# Side-chain replacements in a minibinder for a Bet v I/major latex protein domain

The binder covered a two-part surface on its target, a Bet v I/Major latex protein domain-containing protein: the exposed edge of an N-terminal strand and the neighboring face of a C-terminal helix.

Target sequence: MAQIGKMSCELGIQTPAAKFFNLFVKQLHHLPNITDRVHEGKLHQGDWHGIGSVKNWTYTVDGKVTTCKEKIEVIDAQNKSLTFNLFDGDVGKLYKILKGHLEVIDKDDGSAIAKWTYEYEKVNEDIPPPYGYLDFVAKITKDVDAHLIKA

Starting binder sequence: MTVEEIFFESKKEFEEGIDDHKDYFNRDKIIKLELEDTFTDDDGDDRTIVGTFEPLDDGKLKAEYKLINLDDDDDDDFEIIEIYDLNN

Structure prediction before any mutation:
């Protein structure tokens, strides 16, 4: 039976897609100042916003302060998407694989849709699917959208 | 277990996950959720069960469940569409 799964969610945002996407590509180091769910990000390897960069994050998921490394694997500016891998730290104790994808899609009315996807492989059958990460990105999306609209 | 039995067990697991996380649609404003589970059937074919959940205007979800054969040559899609009430 599969310990491998995938989950995605779509969230409506008021911010245009390019502006929302740009925060994650160029301004990701500001997240701790924008949302109370992200506490600290430190550069581990590479440049803060470069492909292949690795960061150490401390954040709250499922009501628990959690740590992981994040590697940026793909940035596709034309399609406003990026792919990242979460590993090591507390995350690595639960998931052999936890890969995230963000795609931001303009709507006709000047607003956008943020689509988050997680692909995962559990370390064993007792590990729940990463529903907490969908909660987390929904909160991040809301806070980032609110931040960008005020600017 | 047969493919049909596994399909309905996965559907039940998706429903339980949604029930445990009802706030996705009310508090978190998710407008579409998709869940996938992959398994290998008794014939050795890889199958994917996809659950798709979209909010309706009256506090309900349109829930769609599909069975997909990833090895493709011999399959009809199996699909169930239901209304799931978030307030129950």
């Amino acid at each position: 039976m599969a310990q491998i799964g995938k989950m995605s969610c779509e969230l409506g945002i008021q911010t245009p897609a390019a502006k929302f996407f740009n925060l994650f590509v160029k301004q990701l180091h500001h997240l701790p100042n924008i949302t109370d769910r992200v506490h600290e990000g430190k550069l581990h390897q590479g440049d803060w916003h470069g492909i292949g960069s690795v960061k150490n994050w401390t954040y709250t998921v499922d009501g628990k302060v959690t740590t992981c490394k994040e590697k940026i694997e793909v940035i596709d500016a034309q399609n406003k998407s990026l792919t990242f891998n979460l590993f090591d730290g507390d995350v690595g104790k639960l998931y052999k694989i936890l890969k995230g994808h963000l795609e931001v899609i303009d709507k006709d009315d000047g607003s956008a849709i943020a689509k988050w996807t997680y692909e995962y492989e559990k370390v064993n059958e007792d590990i729940p699917p990463p529903y907490g990460y969908l909660d987390f990105v929904a909160k991040i999306t809301k806070d980032v959208d609110a931040h960008l609209i005020k600017a | 277990m047969t493919v049909e039995e596994i399909f309905f067990e996965s559907k039940k697991e998706f429903e339980e996950g949604i029930d445990d996380h009802k706030d996705y649609f009310n508090r978190d404003k998710i407008i579409k959720l998709e869940l996938e589970d992959t398994f290998t059937d008794d014939d050795g074919d890889d199958r994917t069960i996809v659950g798709t959940f979209e909010p309706l205007d009256d506090g309900k979800l349109k829930a769609e469940y599909k069975l997909i054969n990833l090895d493709d040559d011999d399959d009809d899609d199996f699909e169930i569409i239901e209304i799931y009430d978030l307030n129950n």

In the starting model, the first strand of the 88-residue binder paired with target K6, S8 and E10 through backbone hydrogen bonds. Its first helix lay against target Y131, L134, D135 and A138. Structures and binding changes alike came from a model's prediction for each variant, and none was measured. Each mutant was built on, and compared with, the running best.

## The paired strand and the helix beside it

G17A/E34Q scored about level with the starting design, which remained the running best. In the binder's helix, alanine packed against target Y131, which glycine had only grazed, but binder H21 and Y24 lost their packing on that ring. On the strand, glutamine kept the backbone hydrogen bond to target S8.

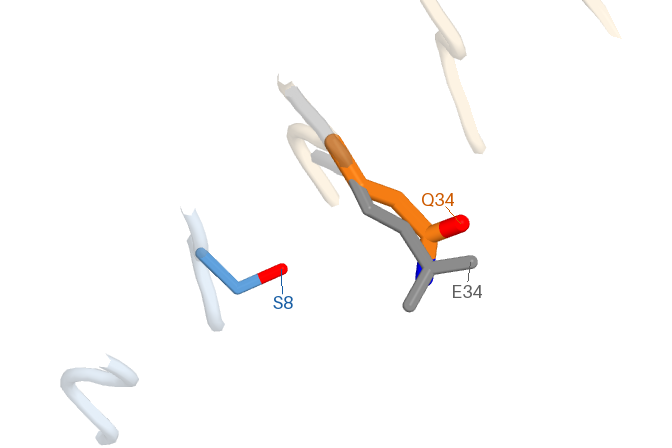
E34Q near target S8, with the old side chain in gray, the new one in orange and target residues in blue. Here and below, any dashes link polar atoms that lie close in one sampled model; some don't hold up in repeat predictions, and the text doesn't count them.

E34I was predicted to boost binding and became the running best. The backbone bond to target S8 was unchanged, so contacts did not explain the gain. Isoleucine's β-branched side chain favors strand geometry and may have steadied the pairing.

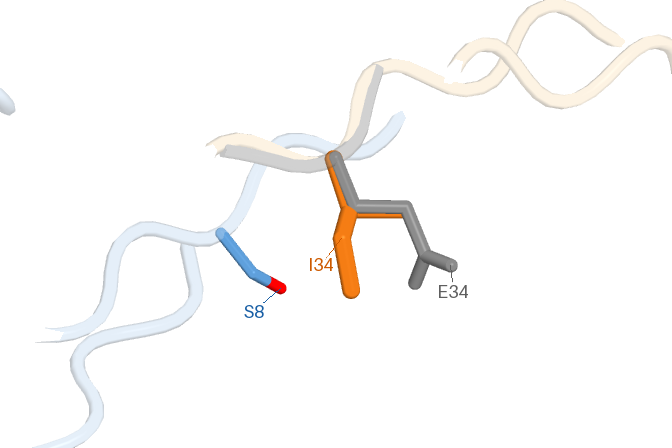
E34I beside target S8.

H21R scored below the running best. Arginine packed on target Y131 as histidine had, and binder I31 gained contact with target I113. Neither observation accounted for the decline.

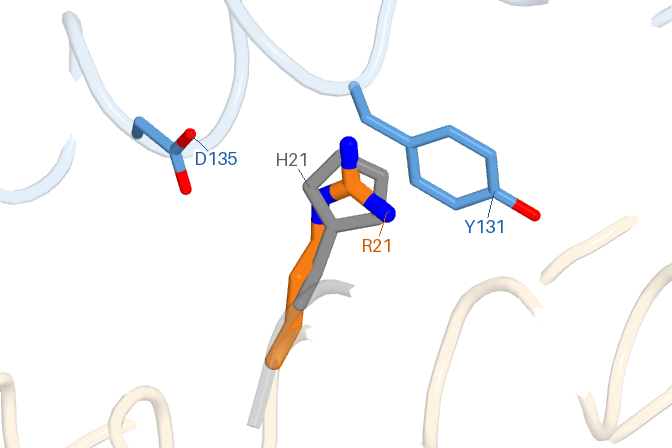
H21R with target Y131 and D135.

G17V/D28V was predicted to diminish binding. Both replacements lay in the binder's helix: V17 packed on target Y131, while V28 kept contact with target A138 and removed a negative charge near target D135. Binder E13 and H21 gained hydrogen bonds, but H21 and Y24 lost their hold on Y131, including Y24's bond to its backbone. This rearrangement may have outweighed the relief of charge repulsion.

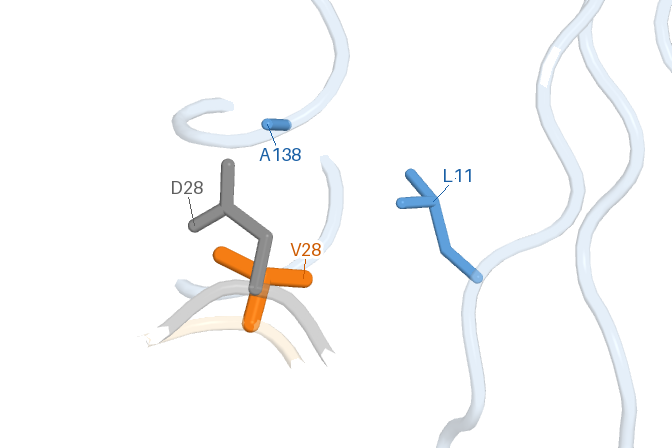
D28V with target L11 and A138, the old binder laid onto the new pose.

## The ends of the interface and the third strand

D28Y/T38F scored above the running best and replaced it. Binder Y28 exchanged the like-charge approach to target D135 for a hydrogen bond, packed along target D135, A138, K139 and K142, and bonded to K142 through its backbone. At the other end, where threonine had scarcely reached target I4, F38 formed a backbone bond with it and covered I4, G5 and K6. Both rings plausibly added buried surface, although their contributions were not separated.

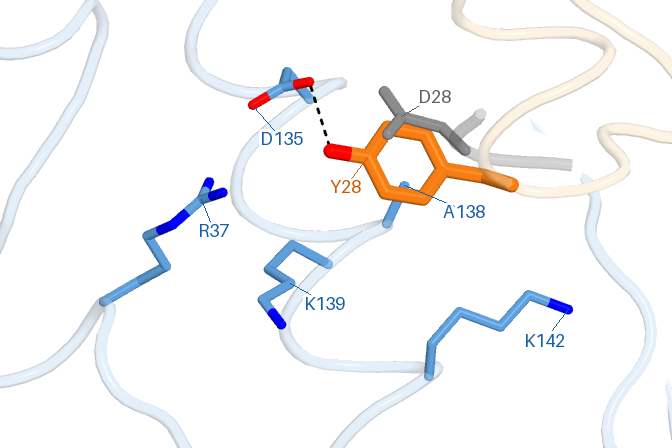
D28Y among target R37, D135, A138, K139 and K142.

K62L left predicted binding essentially unchanged and was not kept. Neither lysine nor leucine at this site on the binder's third strand made steady contact with the target.

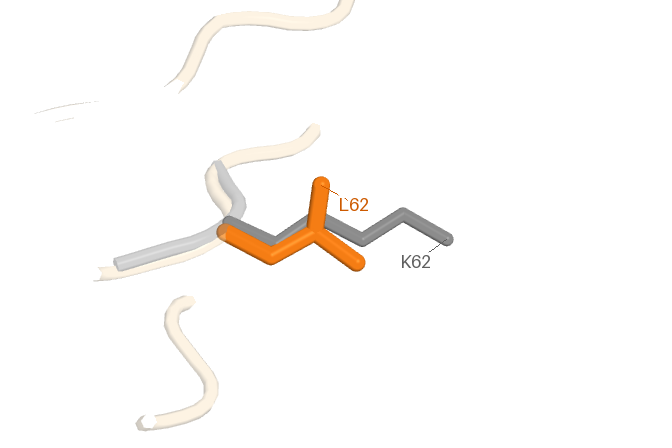
K62L, with no target residue near enough to be drawn.

## Along the first strand and its adjoining loop

L35Y was predicted to diminish binding. Like leucine, tyrosine packed from the binder's strand onto target M7 and Y131. Binder E13 gained contacts with target P129 and Y131, while Y28 lost its hold on target D135. The larger, more polar ring may have fitted poorly and shifted the binder's helix.

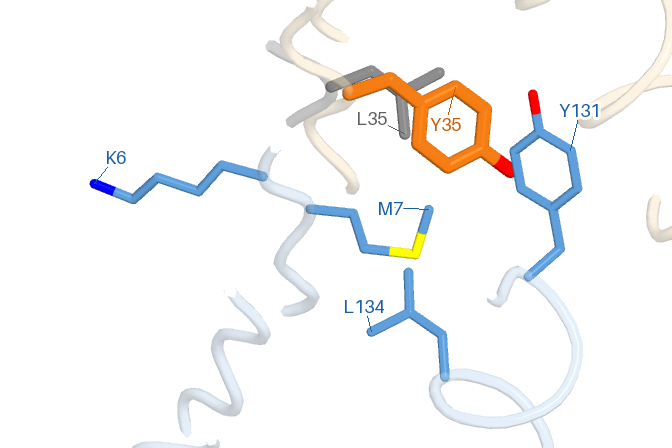
L35Y with target K6, M7, Y131 and L134.

G17F/D37V scored about the same as the running best and was set aside. F17 reached target Y131 and L134, and V37 packed on target A2 as aspartate had. Binder K29 gained a backbone bond to target G12, but H21 left Y131 and Y28 left target D135, suggesting an even trade.

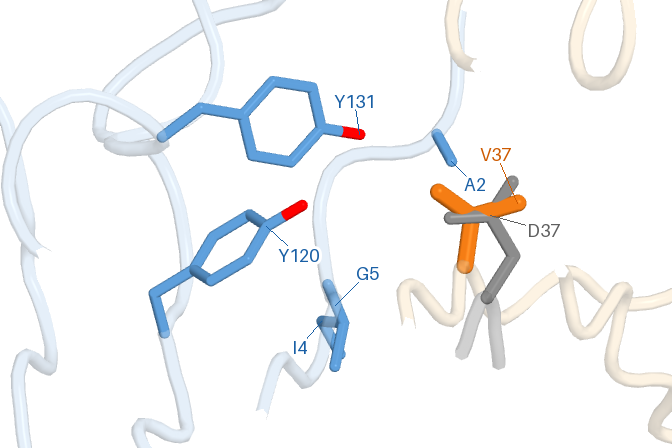
D37V with target A2, I4, G5, Y120 and Y131.

I30M made no appreciable difference to predicted binding and was not retained. In the binder's loop, methionine packed on target C9, L11 and L134, whereas isoleucine had only brushed C9, E10 and L11 in the running best. Fuller hydrophobic contact was not enough here.

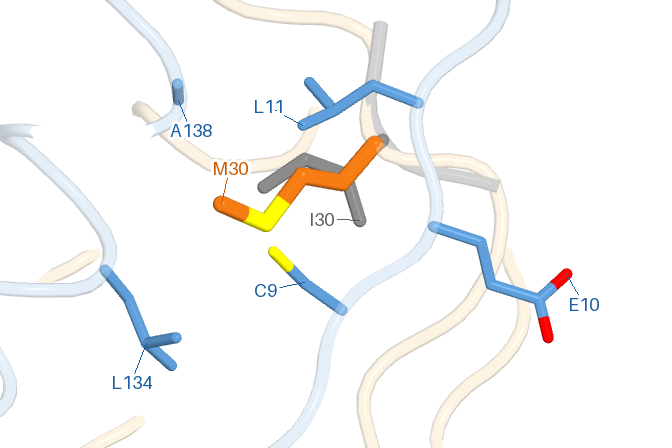
I30M near target C9, E10, L11, L134 and A138.

I31M/F38Y also scored on a par with the running best, which stood. Both strand residues kept their backbone bonds. M31 still packed on target L11 and I113 but no longer on E10, and Y38 covered target I4 and G5 but not K6. These conservative replacements appeared to be tolerated.

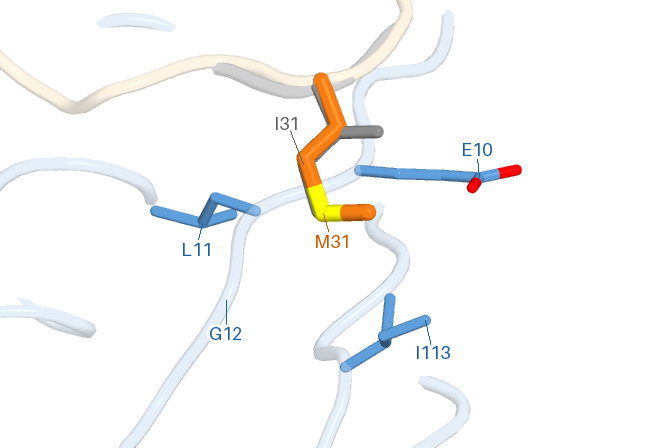
I31M with target E10, L11, G12 and I113.

## Aromatic positions at either end

Y28F scored below the running best. The ring stayed against target A138, K139 and K142 but lost its contacts with target D135 and the backbone bond to K142. Binder H21 bonded to D135 instead, and I31 left target L11. The hydroxyl probably helped seat the ring, although G17F/D37V had lost the same D135 bond without a net penalty.

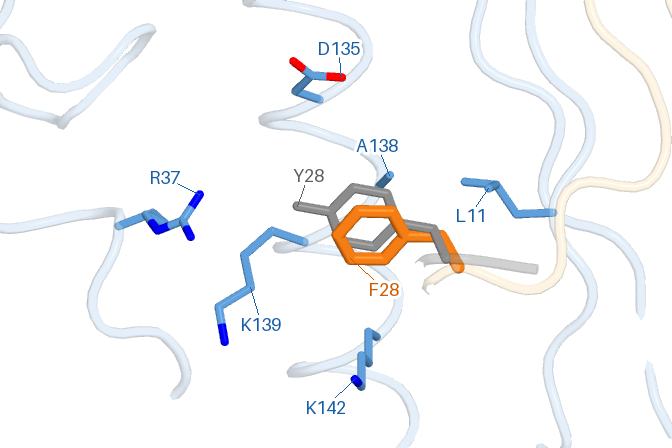
Y28F with target L11, R37, D135, A138, K139 and K142.

K32M/F38L was predicted to diminish binding sharply. Binder K32 had packed on target E10 and paired with its backbone, and F38 had covered target I4 to K6. The mutant could not be placed reliably, so its contacts were unknown. Losing a positive charge beside E10, losing the ring, or both could have been responsible.

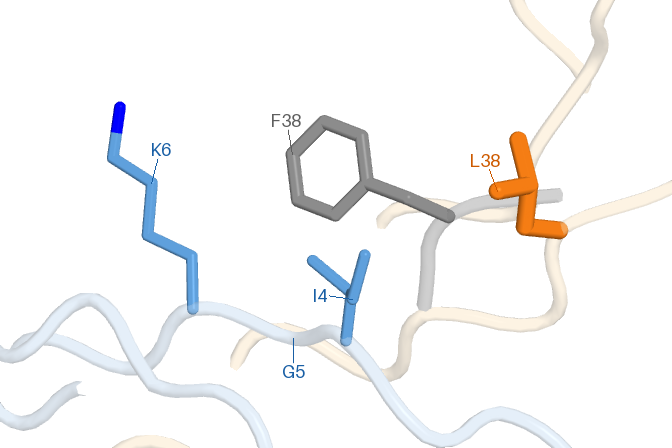
F38L with target I4, G5 and K6, the variant laid onto the earlier design's pose.

With E13L/F38H, the design scored below the running best. In the binder's helix, E13 had packed on target M1, whereas leucine only skimmed target Y131. H38 kept its backbone bond and packing with target I4 but lost G5 and K6, and binder Y28 lost its bonds to target D135 and K142. The smaller, more polar ring may have covered the strand less well, but its effect was not isolated.

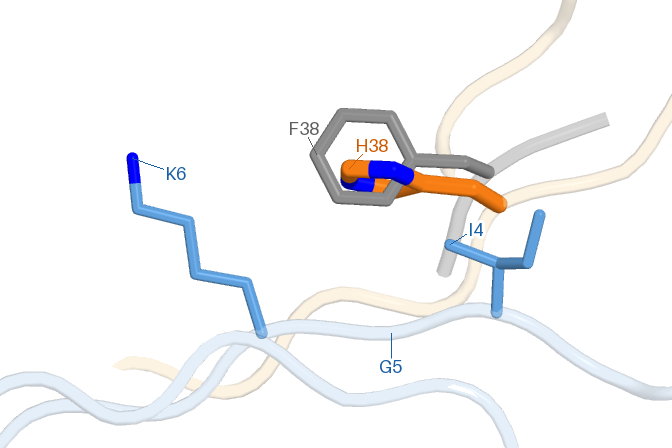
F38H beside target I4, G5 and K6.

## The helix face and the start of the strand

G17V/H21R was predicted to boost binding and was carried forward. V17 packed on target Y131, and position 21 switched from packing on that ring to a salt bridge with target D135. Binder E13 gained packing and a hydrogen bond with Y131, and K29 paired with the backbone of target G12, although Y28 gave up its bonds to D135 and target K142.

Each replacement had appeared earlier in a lower-scoring mutant. Valine may have filled the space beside Y131 and freed arginine to reach D135. Binder D28, which could have competed for the arginine, was also gone by then.

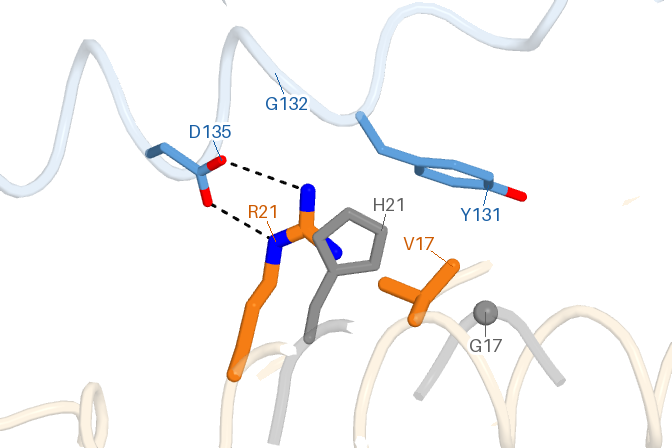
H21R and G17V with target Y131, G132 and D135.

E13V/I31T scored about level with the new running best and was not adopted. V13 lost the hydrogen bond to target Y131 and made only faint contact with it and target M1. T31 lost packing on target E10 and I113 but kept its backbone pairing and added a bond to the E10 backbone, which may have compensated.

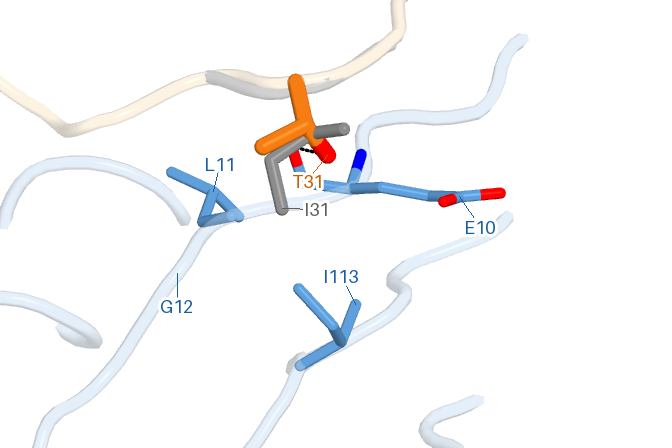
I31T near target E10, L11, G12 and I113.

Y28A/I31D scored far below the running best. Alanine gave up the ring's packing on target A138 and K139 and scarcely reached K142. D31 kept its pairing with target E10 and bonded to the G12 backbone, but lost packing on E10 and I113. Binder K29 lost target G12, and E13 stopped packing on target Y131. Both the missing ring and the new negative charge near E10 were plausible causes.

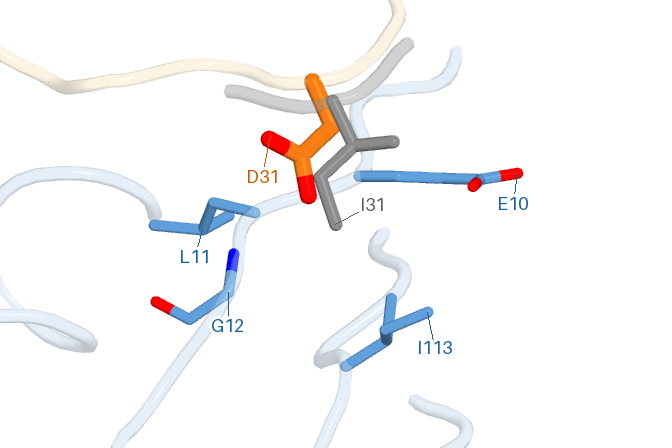
I31D near target E10, L11, G12 and I113.

## What the target surface favored

The best design carried G17V/H21R/D28Y/E34I/T38F. It scored far above the starting design, and its interface was predicted with confidence.

Best binder sequence: MTVEEIFFESKKEFEEVIDDRKDYFNRYKIIKLILEDFFTDDDGDDRTIVGTFEPLDDGKLKAEYKLINLDDDDDDDFEIIEIYDLNN

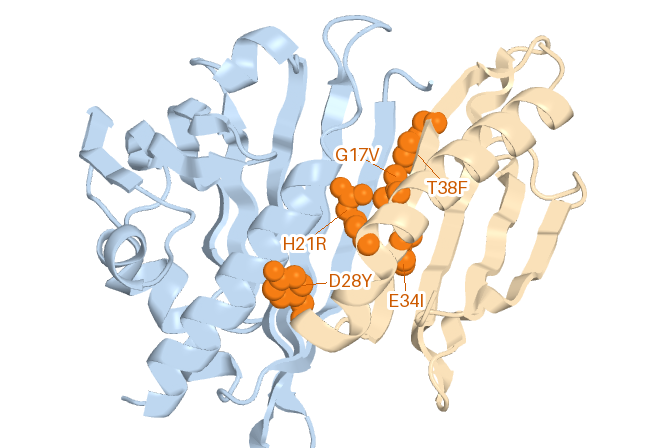
The final complex, with the target in pale blue, the binder in pale orange and side chains that differ from the start as orange spheres.

Along the target's strand, the predictions favored continuous backbone pairing from I4 to G12, supplied by binder positions 29, 31, 32, 34, 36 and 38. They preferred isoleucine to glutamate at 34, and phenylalanine or tyrosine at 38 over target I4 and G5. Binder position 31 accepted isoleucine, methionine or threonine.

Against the target's helix, they favored binder Y28 along A138, K139 and K142, leucine rather than tyrosine at 35 beside Y131, and V17 on Y131 together with R21 opposite D135. That pair was favored only as a combination, on a design already carrying Y28.

The predictions argued against removing the hydroxyl at binder position 28. They also disfavored combinations that removed the ring at 28 while placing an acid near target E10, or that put leucine or histidine at 38 alongside changes to K32 or E13. Extra hydrophobic contact at 17 or 30 did not by itself ensure stronger predicted binding.